Client: The target is an RHS repeat protein from Escherichia coli, with this sequence: GSTKQMAWSRYGQLLAFTDCSGYTTRYEYDRYGQQIAVHREEGISTYSSYNPRGQLVSQKDAQGRETRYEYSAAGDLTATISPDGKRSTIAYDKRGRPVSVT

The starting minibinder has this sequence: GVGRAARLILEIARRAGGSPDESIVKIAEELPALVQRVKARLPDVSEREINAAIRRVMRELRAELEAEAQ

Computed backbone of the complex, before any changes:
Amino acid sequence: GSTKQMAWSRYGQLLAFTDCSGYTTRYEYDRYGQQIAVHREEGISTYSSYNPRGQLVSQKDAQGRETRYEYSAAGDLTATISPDGKRSTIAYDKRGRPVSVT
Amino acid sequence: GVGRAARLILEIARRAGGSPDESIVKIAEELPALVQRVKARLPDVSEREINAAIRRVMRELRAELEAEAQ
Repeated sequence: GSTKQMAWSRYGQLLAFTDCSGYTTRYEYDRYGQQIAVHREEGISTYSSYNPRGQLVSQKDAQGRETRYEYSAAGDLTATISPDGKRSTIAYDKRGRPVSVT
Repeated sequence: GVGRAARLILEIARRAGGSPDESIVKIAEELPALVQRVKARLPDVSEREINAAIRRVMRELRAELEAEAQ
């Protein structure tokens, strides 16, 4: 099949996509235009959240497993926290380039 | 840096499929991860600029797709 359908918001955001098999994926956005959810068929959904600066702070997969992200005042990613709570930190040099991951 | 981010976004999306509809879906399905990848490759480009680049790319791909349907 080649019948694919898309629905768009008035702001140009993709709201829904139906593939050739008839499976529809839907996309949700917050009032700032940031994508907060992807809903697939059979209850398979992922979720994302953002801080006031627009930086991604959380992603939750279809099984409810959450990955969290932390940032410095300068806006650099400083930590990733895996679903099991393990924290991986990132250090940067004076020019803002990552130099280590622990 | 909106232009540099837009080119990188298109490269990433079109690697999985060359048609405008496939690129649109790829971007939408992986949007938060895409932002993180672009920031890693272009650390001098802000999140605001990356989000603007995404909107620009989506508008261009949509126009391309609609033109093909005409």

Consultant: Every structure and binding effect we discuss is a computed prediction, not a measurement.

Client: If we swap in L31->V on the binder, does it hold onto the target any differently?

Consultant: Yes, it is predicted to lose some hold. Leucine and valine at this helix 2 position both rest against target Q35, but binder E29 loses its hydrogen bond to target Y27. The shorter, branched valine may seat the helix less well. The starting design remains our reference, the best so far.

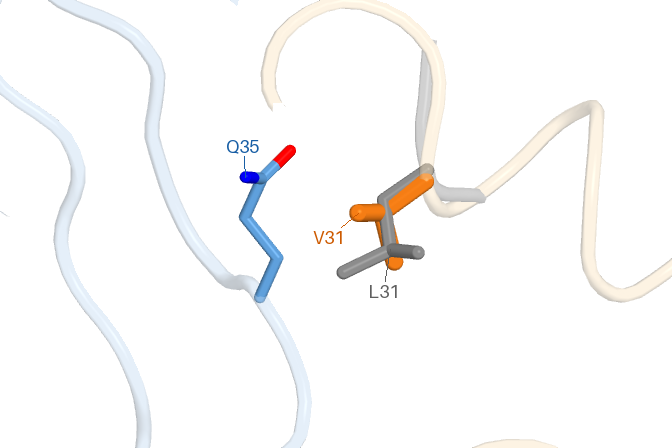
L31->V beside target Q35, with the old side chain in gray, the new one in orange and the target in blue. Only one of the repeated predictions is pictured each time, with dashes for its possible hydrogen bonds; the text goes by what most predictions agree on, which may be fewer bonds.

Client: Does E22->D cost us anything in binding?

Consultant: No, it gains predicted binding. Binder E22, on helix 2, has no stable contact with the target, whereas D22 forms a salt bridge with target K4. The charge is the same, so the shorter side chain probably places it better. This design becomes the reference.

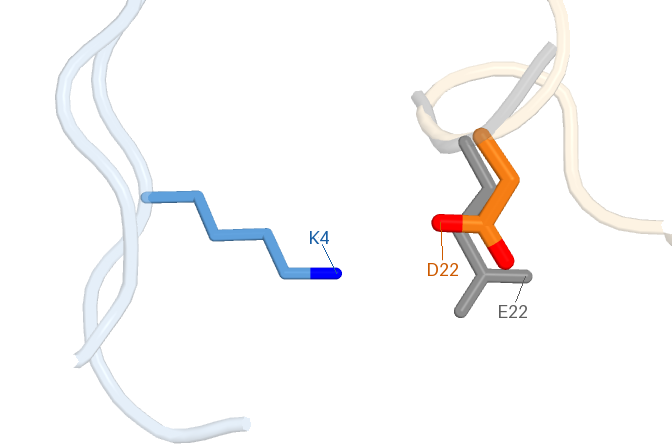
E22->D shown with target K4.

Client: What is the expected outcome of A28->L with L65->Y?

Consultant: Probably greatly diminished binding. In the reference, binder A28 on helix 2 nestles against target L14 and Y27 and makes a backbone hydrogen bond to target Q35, while binder L65 on helix 3 touches target M6. The variant cannot be placed reliably on the target. Crowding by larger side chains is plausible, but I cannot separate the two substitutions. Neither is kept.

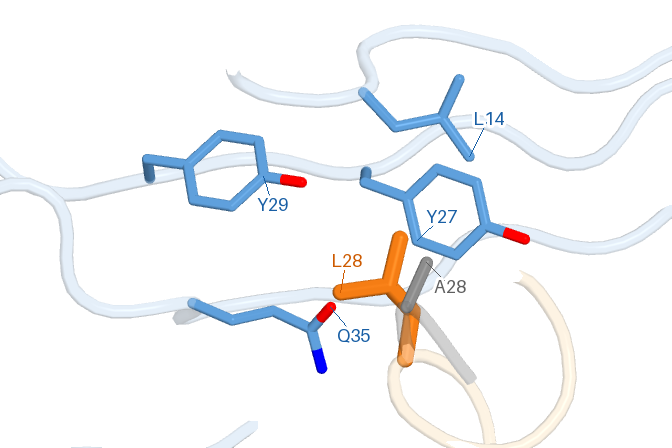
A28->L among target L14, Y27, Y29 and Q35.

Client: Describe the change in predicted affinity from D21->E with L31->Q.

Consultant: Predicted affinity rises sharply. On helix 2, position 21 trades a salt bridge with target K4 for packing against target M6. Binder Q31 still lies against target Q35 and adds a hydrogen bond to the backbone of target G33, which leucine's side chain cannot make.

Elsewhere, binder I24 reaches target L14, and binder R48 meets target Y32 and bonds to the backbone of target P52, although binder D22 loses its salt bridge. Either substitution could drive the gain, and both enter the reference.

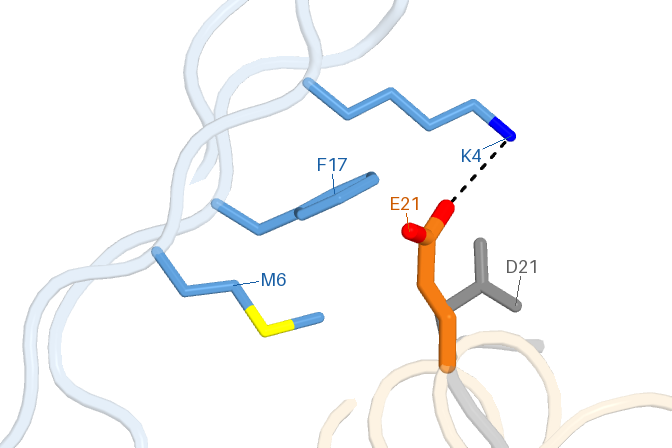
D21->E with target K4, M6 and F17.

Client: Does A28->S with Q31->L represent an improvement in binding?

Consultant: No, the prediction is a large regression. Binder S28 keeps alanine's contacts, while L31 stays against target Q35 but gives up the bond to target G33. Binder I24, R48 and N51 also lose packing contacts. The missing hydrogen bond may be responsible, or a polar hydroxyl may sit poorly against target L14 and Y27. The reference stands.

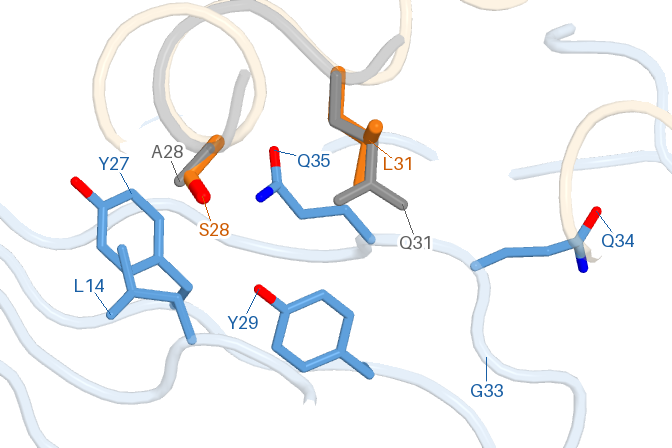
A28->S and Q31->L near target L14, Y27, G33 and Q35.

Client: Can N51->L with R62->A be regarded as beneficial for engaging the target?

Consultant: No, it is predicted to be inconsequential. Both helix 3 positions keep their partners: target G33 and Q34 for position 51, and target W8 for position 62. Binder Q36 gains a hydrogen bond to target Y71, while binder I24 leaves target L14 and binder R48 leaves target Y32 and P52. Those contacts may be dispensable, or the changes may cancel. We keep the reference.

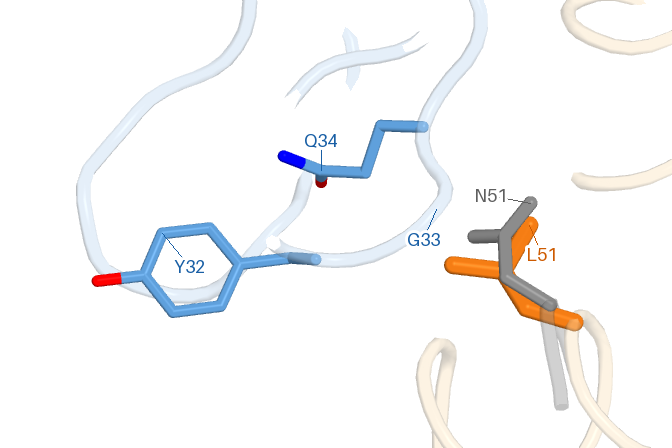
N51->L next to target Y32, G33 and Q34.

Client: If we swap in K26->R, does the binder hold on any differently?

Consultant: Not really; the modelled hold is about the same. Neither lysine nor arginine makes a lasting target contact from this spot on helix 2, and both are positive, so the interface has little reason to respond. K26 stays.

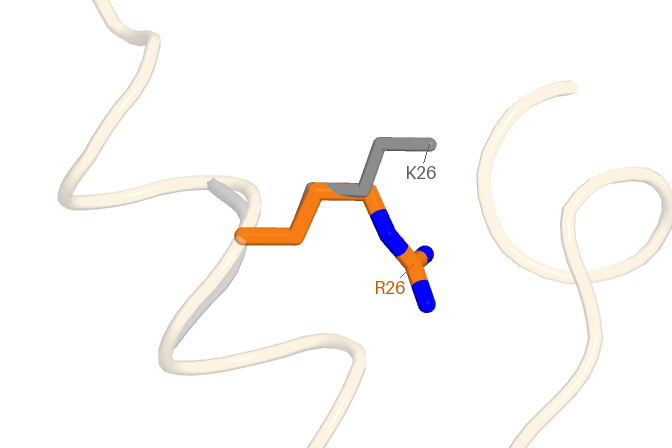
K26->R, with no target residue near enough to be drawn.

Client: Does Q36->L with R59->W cost us any binding?

Consultant: No cost; predicted binding holds. Binder Q36 on helix 2 only grazes target L56, Y69 and Y71, whereas leucine settles against the first two. On helix 3, binder R59 bonds to the backbone of target Y11, and tryptophan replaces that bond with packing against target Y11 and G12. Binder I24 loses target L14. The added hydrophobic contact seems only to balance what is lost, and neither substitution is carried forward.

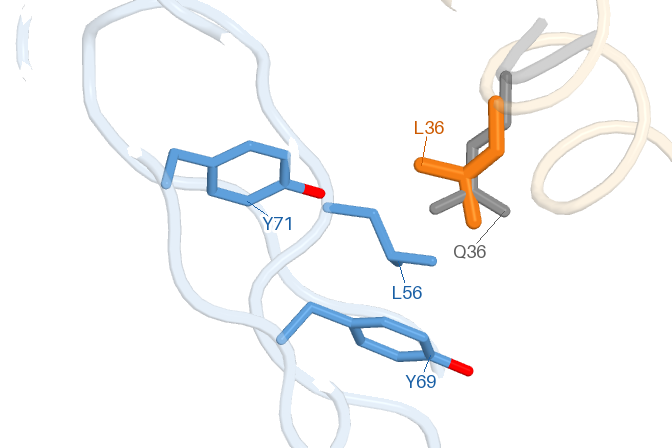
Q36->L alongside target L56, Y69 and Y71.

Client: What binding outcome should we expect from A28->L with R59->F?

Consultant: Probably much weaker binding. No trustworthy bound arrangement emerges, so there are no new contacts to compare. Phenylalanine cannot make arginine's bond to target Y11, but position 59 accepts tryptophan in the previous design. Suspicion therefore falls on A28->L, shared by both designs that cannot be placed: leucine probably needs more room than target L14 and Y27 allow. The reference is unchanged.

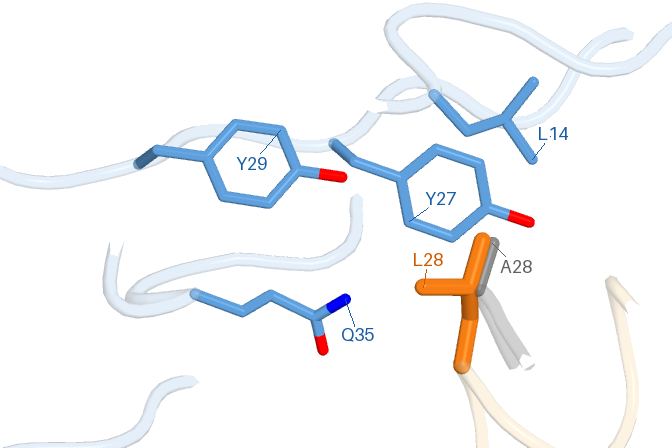
A28->L shown against target L14, Y27, Y29 and Q35.

Client: How does predicted affinity change with E21->V and N51->Y?

Consultant: Predicted affinity falls. Binder V21 keeps target M6 and adds F17. Binder Y51 leaves target G33 but stays against Q34, hydrogen bonding to it and to the backbone of target G54. Binder Q36 gains its bond to target Y71, while binder R59 loses its bond to target Y11. With so much gained, the contacts do not readily explain the decline. Both substitutions are dropped.

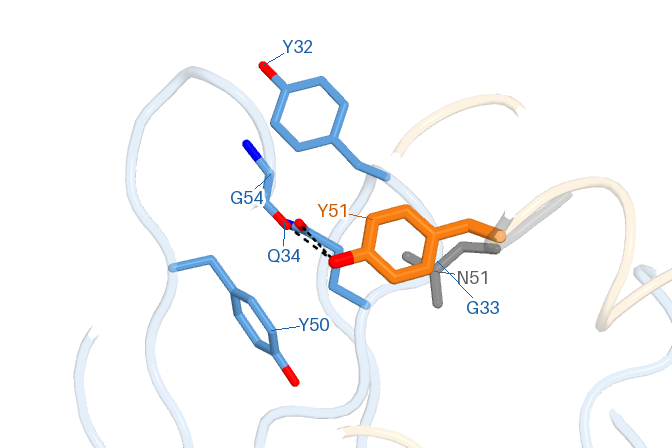
N51->Y with target Y32, G33, Q34, Y50 and G54.

Client: Is E29->Y with N51->L an improvement in binding?

Consultant: No, it is a large computed regression. Binder E29 on helix 2 lies against target Y27 and forms a salt bridge with target R40. Tyrosine loses both and touches target V38 instead. Binder L51 keeps only target G33, the binder shifts position, and its R48 and R55 lose contacts. Since N51->L is tolerated alongside R62->A, losing the charge pair is the likelier cause. The reference stays.

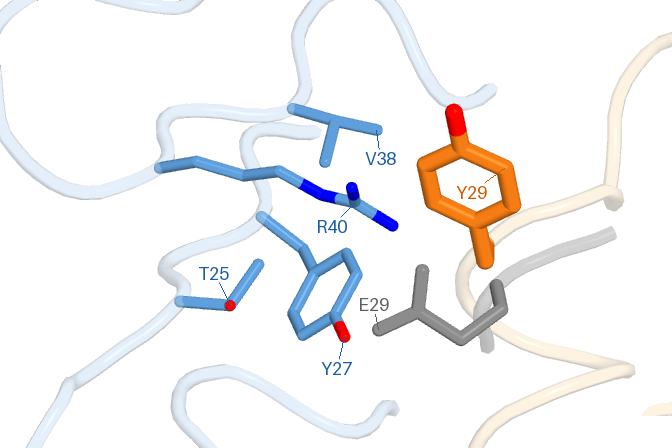
E29->Y near target T25, Y27, V38 and R40.

Client: Can E29->Y with E47->Q be regarded as beneficial?

Consultant: No, it is predicted to be strongly detrimental. The binder's tyrosine now touches target R40 as well as V38, but cannot form a salt bridge. On helix 3, binder Q47 keeps target G54 and loses Q55. Binder K39 gains a bond to the backbone of target G54, while binder I24 and R48 lose contacts. Two large drops sharing E29->Y suggest that target R40 needs an acidic partner. Neither substitution is kept.

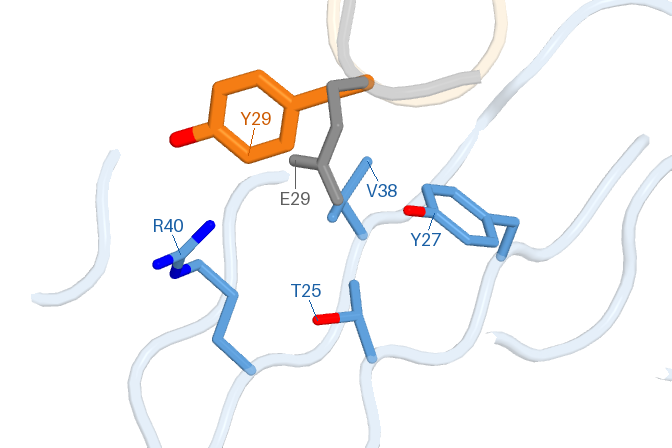
E29->Y shown with target T25, Y27, V38 and R40.

Client: If we swap in E21->Y and R62->M, does the hold on the target change?

Consultant: Yes, the binder is predicted to lose much of its hold. Binder Y21 spreads across target K4, M6 and F17, and binder M62 stays against target W8. Binder Q36 gains its bond to target Y71, but binder I24 loses target L14 and binder L65 loses target M6. The bulky ring may disturb neighboring packing, although methionine's part is not isolated. We stay with the reference.

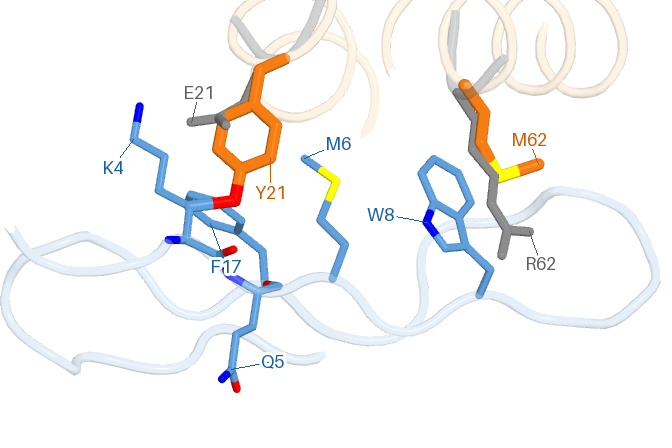
E21->Y and R62->M beside target K4, M6, W8 and F17.

Client: Does Q31->S with E47->D cost us anything?

Consultant: Yes, a great deal of predicted binding is lost. Binder S31 no longer bonds to target G33 and only brushes Q35, while binder D47 keeps target Q55 but loses G54. New contacts from binder P32, Q36 and K39 accompany lost packing from binder I24, R48 and N51. Both side chains are shorter, so they probably fall short of the target's loops. The reference keeps Q31 and E47.

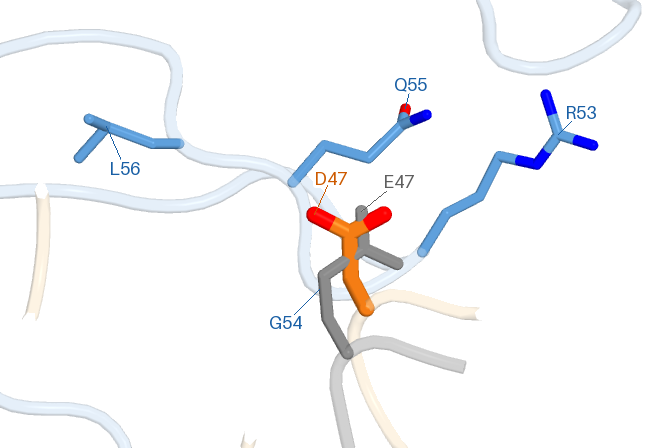
E47->D by target R53, G54, Q55 and L56.

Client: What is the expected outcome of A28->R with N51->I?

Consultant: Probably severely diminished binding. Once more the binder has no dependable placement. Isoleucine could disturb the contact with target G33 and Q34, but every design that puts a bulky residue at binder position 28 behaves this way. A long, charged arginine seems ill suited to alanine's snug site. This design is set aside.

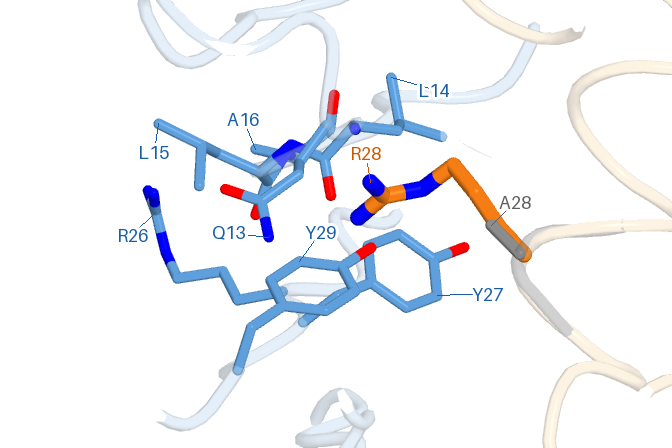
A28->R laid onto the reference's pose, among target residues including L14, Y27 and Y29.

Client: Describe the change in predicted affinity from E29->D with R55->I.

Consultant: Predicted affinity rises. Binder D29 keeps the salt bridge with target R40 and forms a hydrogen bond to target Y27, where the reference's glutamate only packs. On helix 3, binder I55 retains target Q13 but gives up arginine's contact with target Y11. The shorter acid may fit its two partners better, though isoleucine could also contribute. Both substitutions join the reference.

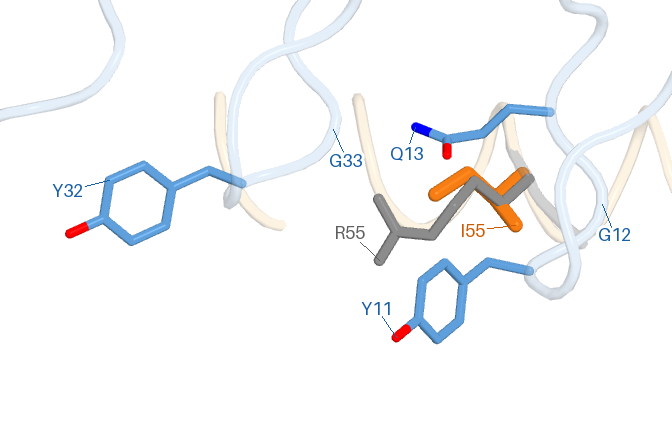
R55->I with target Y11, G12, Q13, Y32 and G33.

Client: Which design is best overall?

Consultant: That last one, which carries D21->E, E22->D, E29->D, L31->Q and R55->I. It is predicted to bind far better than the start, with a confidently modelled interface.

Its sequence is: GVGRAARLILEIARRAGGSPEDSIVKIADEQPALVQRVKARLPDVSEREINAAIIRVMRELRAELEAEAQ

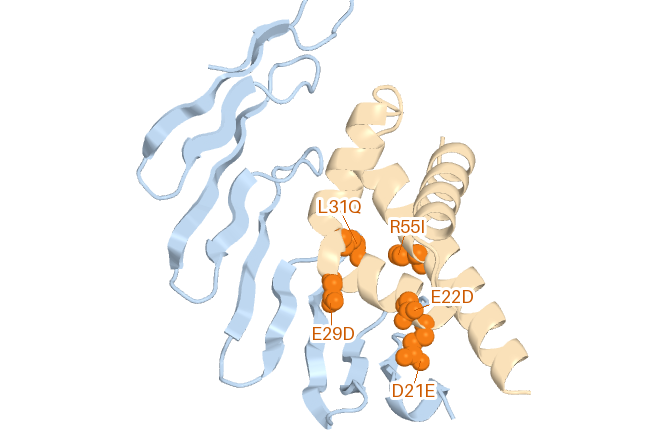
The whole final complex, with the target in pale blue, the binder in pale orange and side chains that differ from the start as orange spheres.

Client: What does this target want from a binder?

Consultant: The predictions favor a closely seated helix 2. That means a tiny alanine at 28 against target L14 and Y27, an acid at 29 for target R40, and glutamine at 31 to reach the backbone of target G33. They also favor glutamate at 21 and aspartate at 22, although the latter's salt bridge does not persist. Binder I24, V25, M58 and L65 supply hydrophobic cover around target M6, W8 and F17, and binder P32 meets target L56.

Helix 3 follows the target's loops through binder E47, R48, N51, I55 and R59. Some substitutions at 51, 59 and 62 appear tolerated, as do those at 26 and 36 on helix 2. Because most changes come in pairs, these preferences are largely inferences. The predictions argue against bulk at 28, tyrosine at 21 or 29, and a short or purely hydrophobic side chain at 31, even when new contacts appear elsewhere.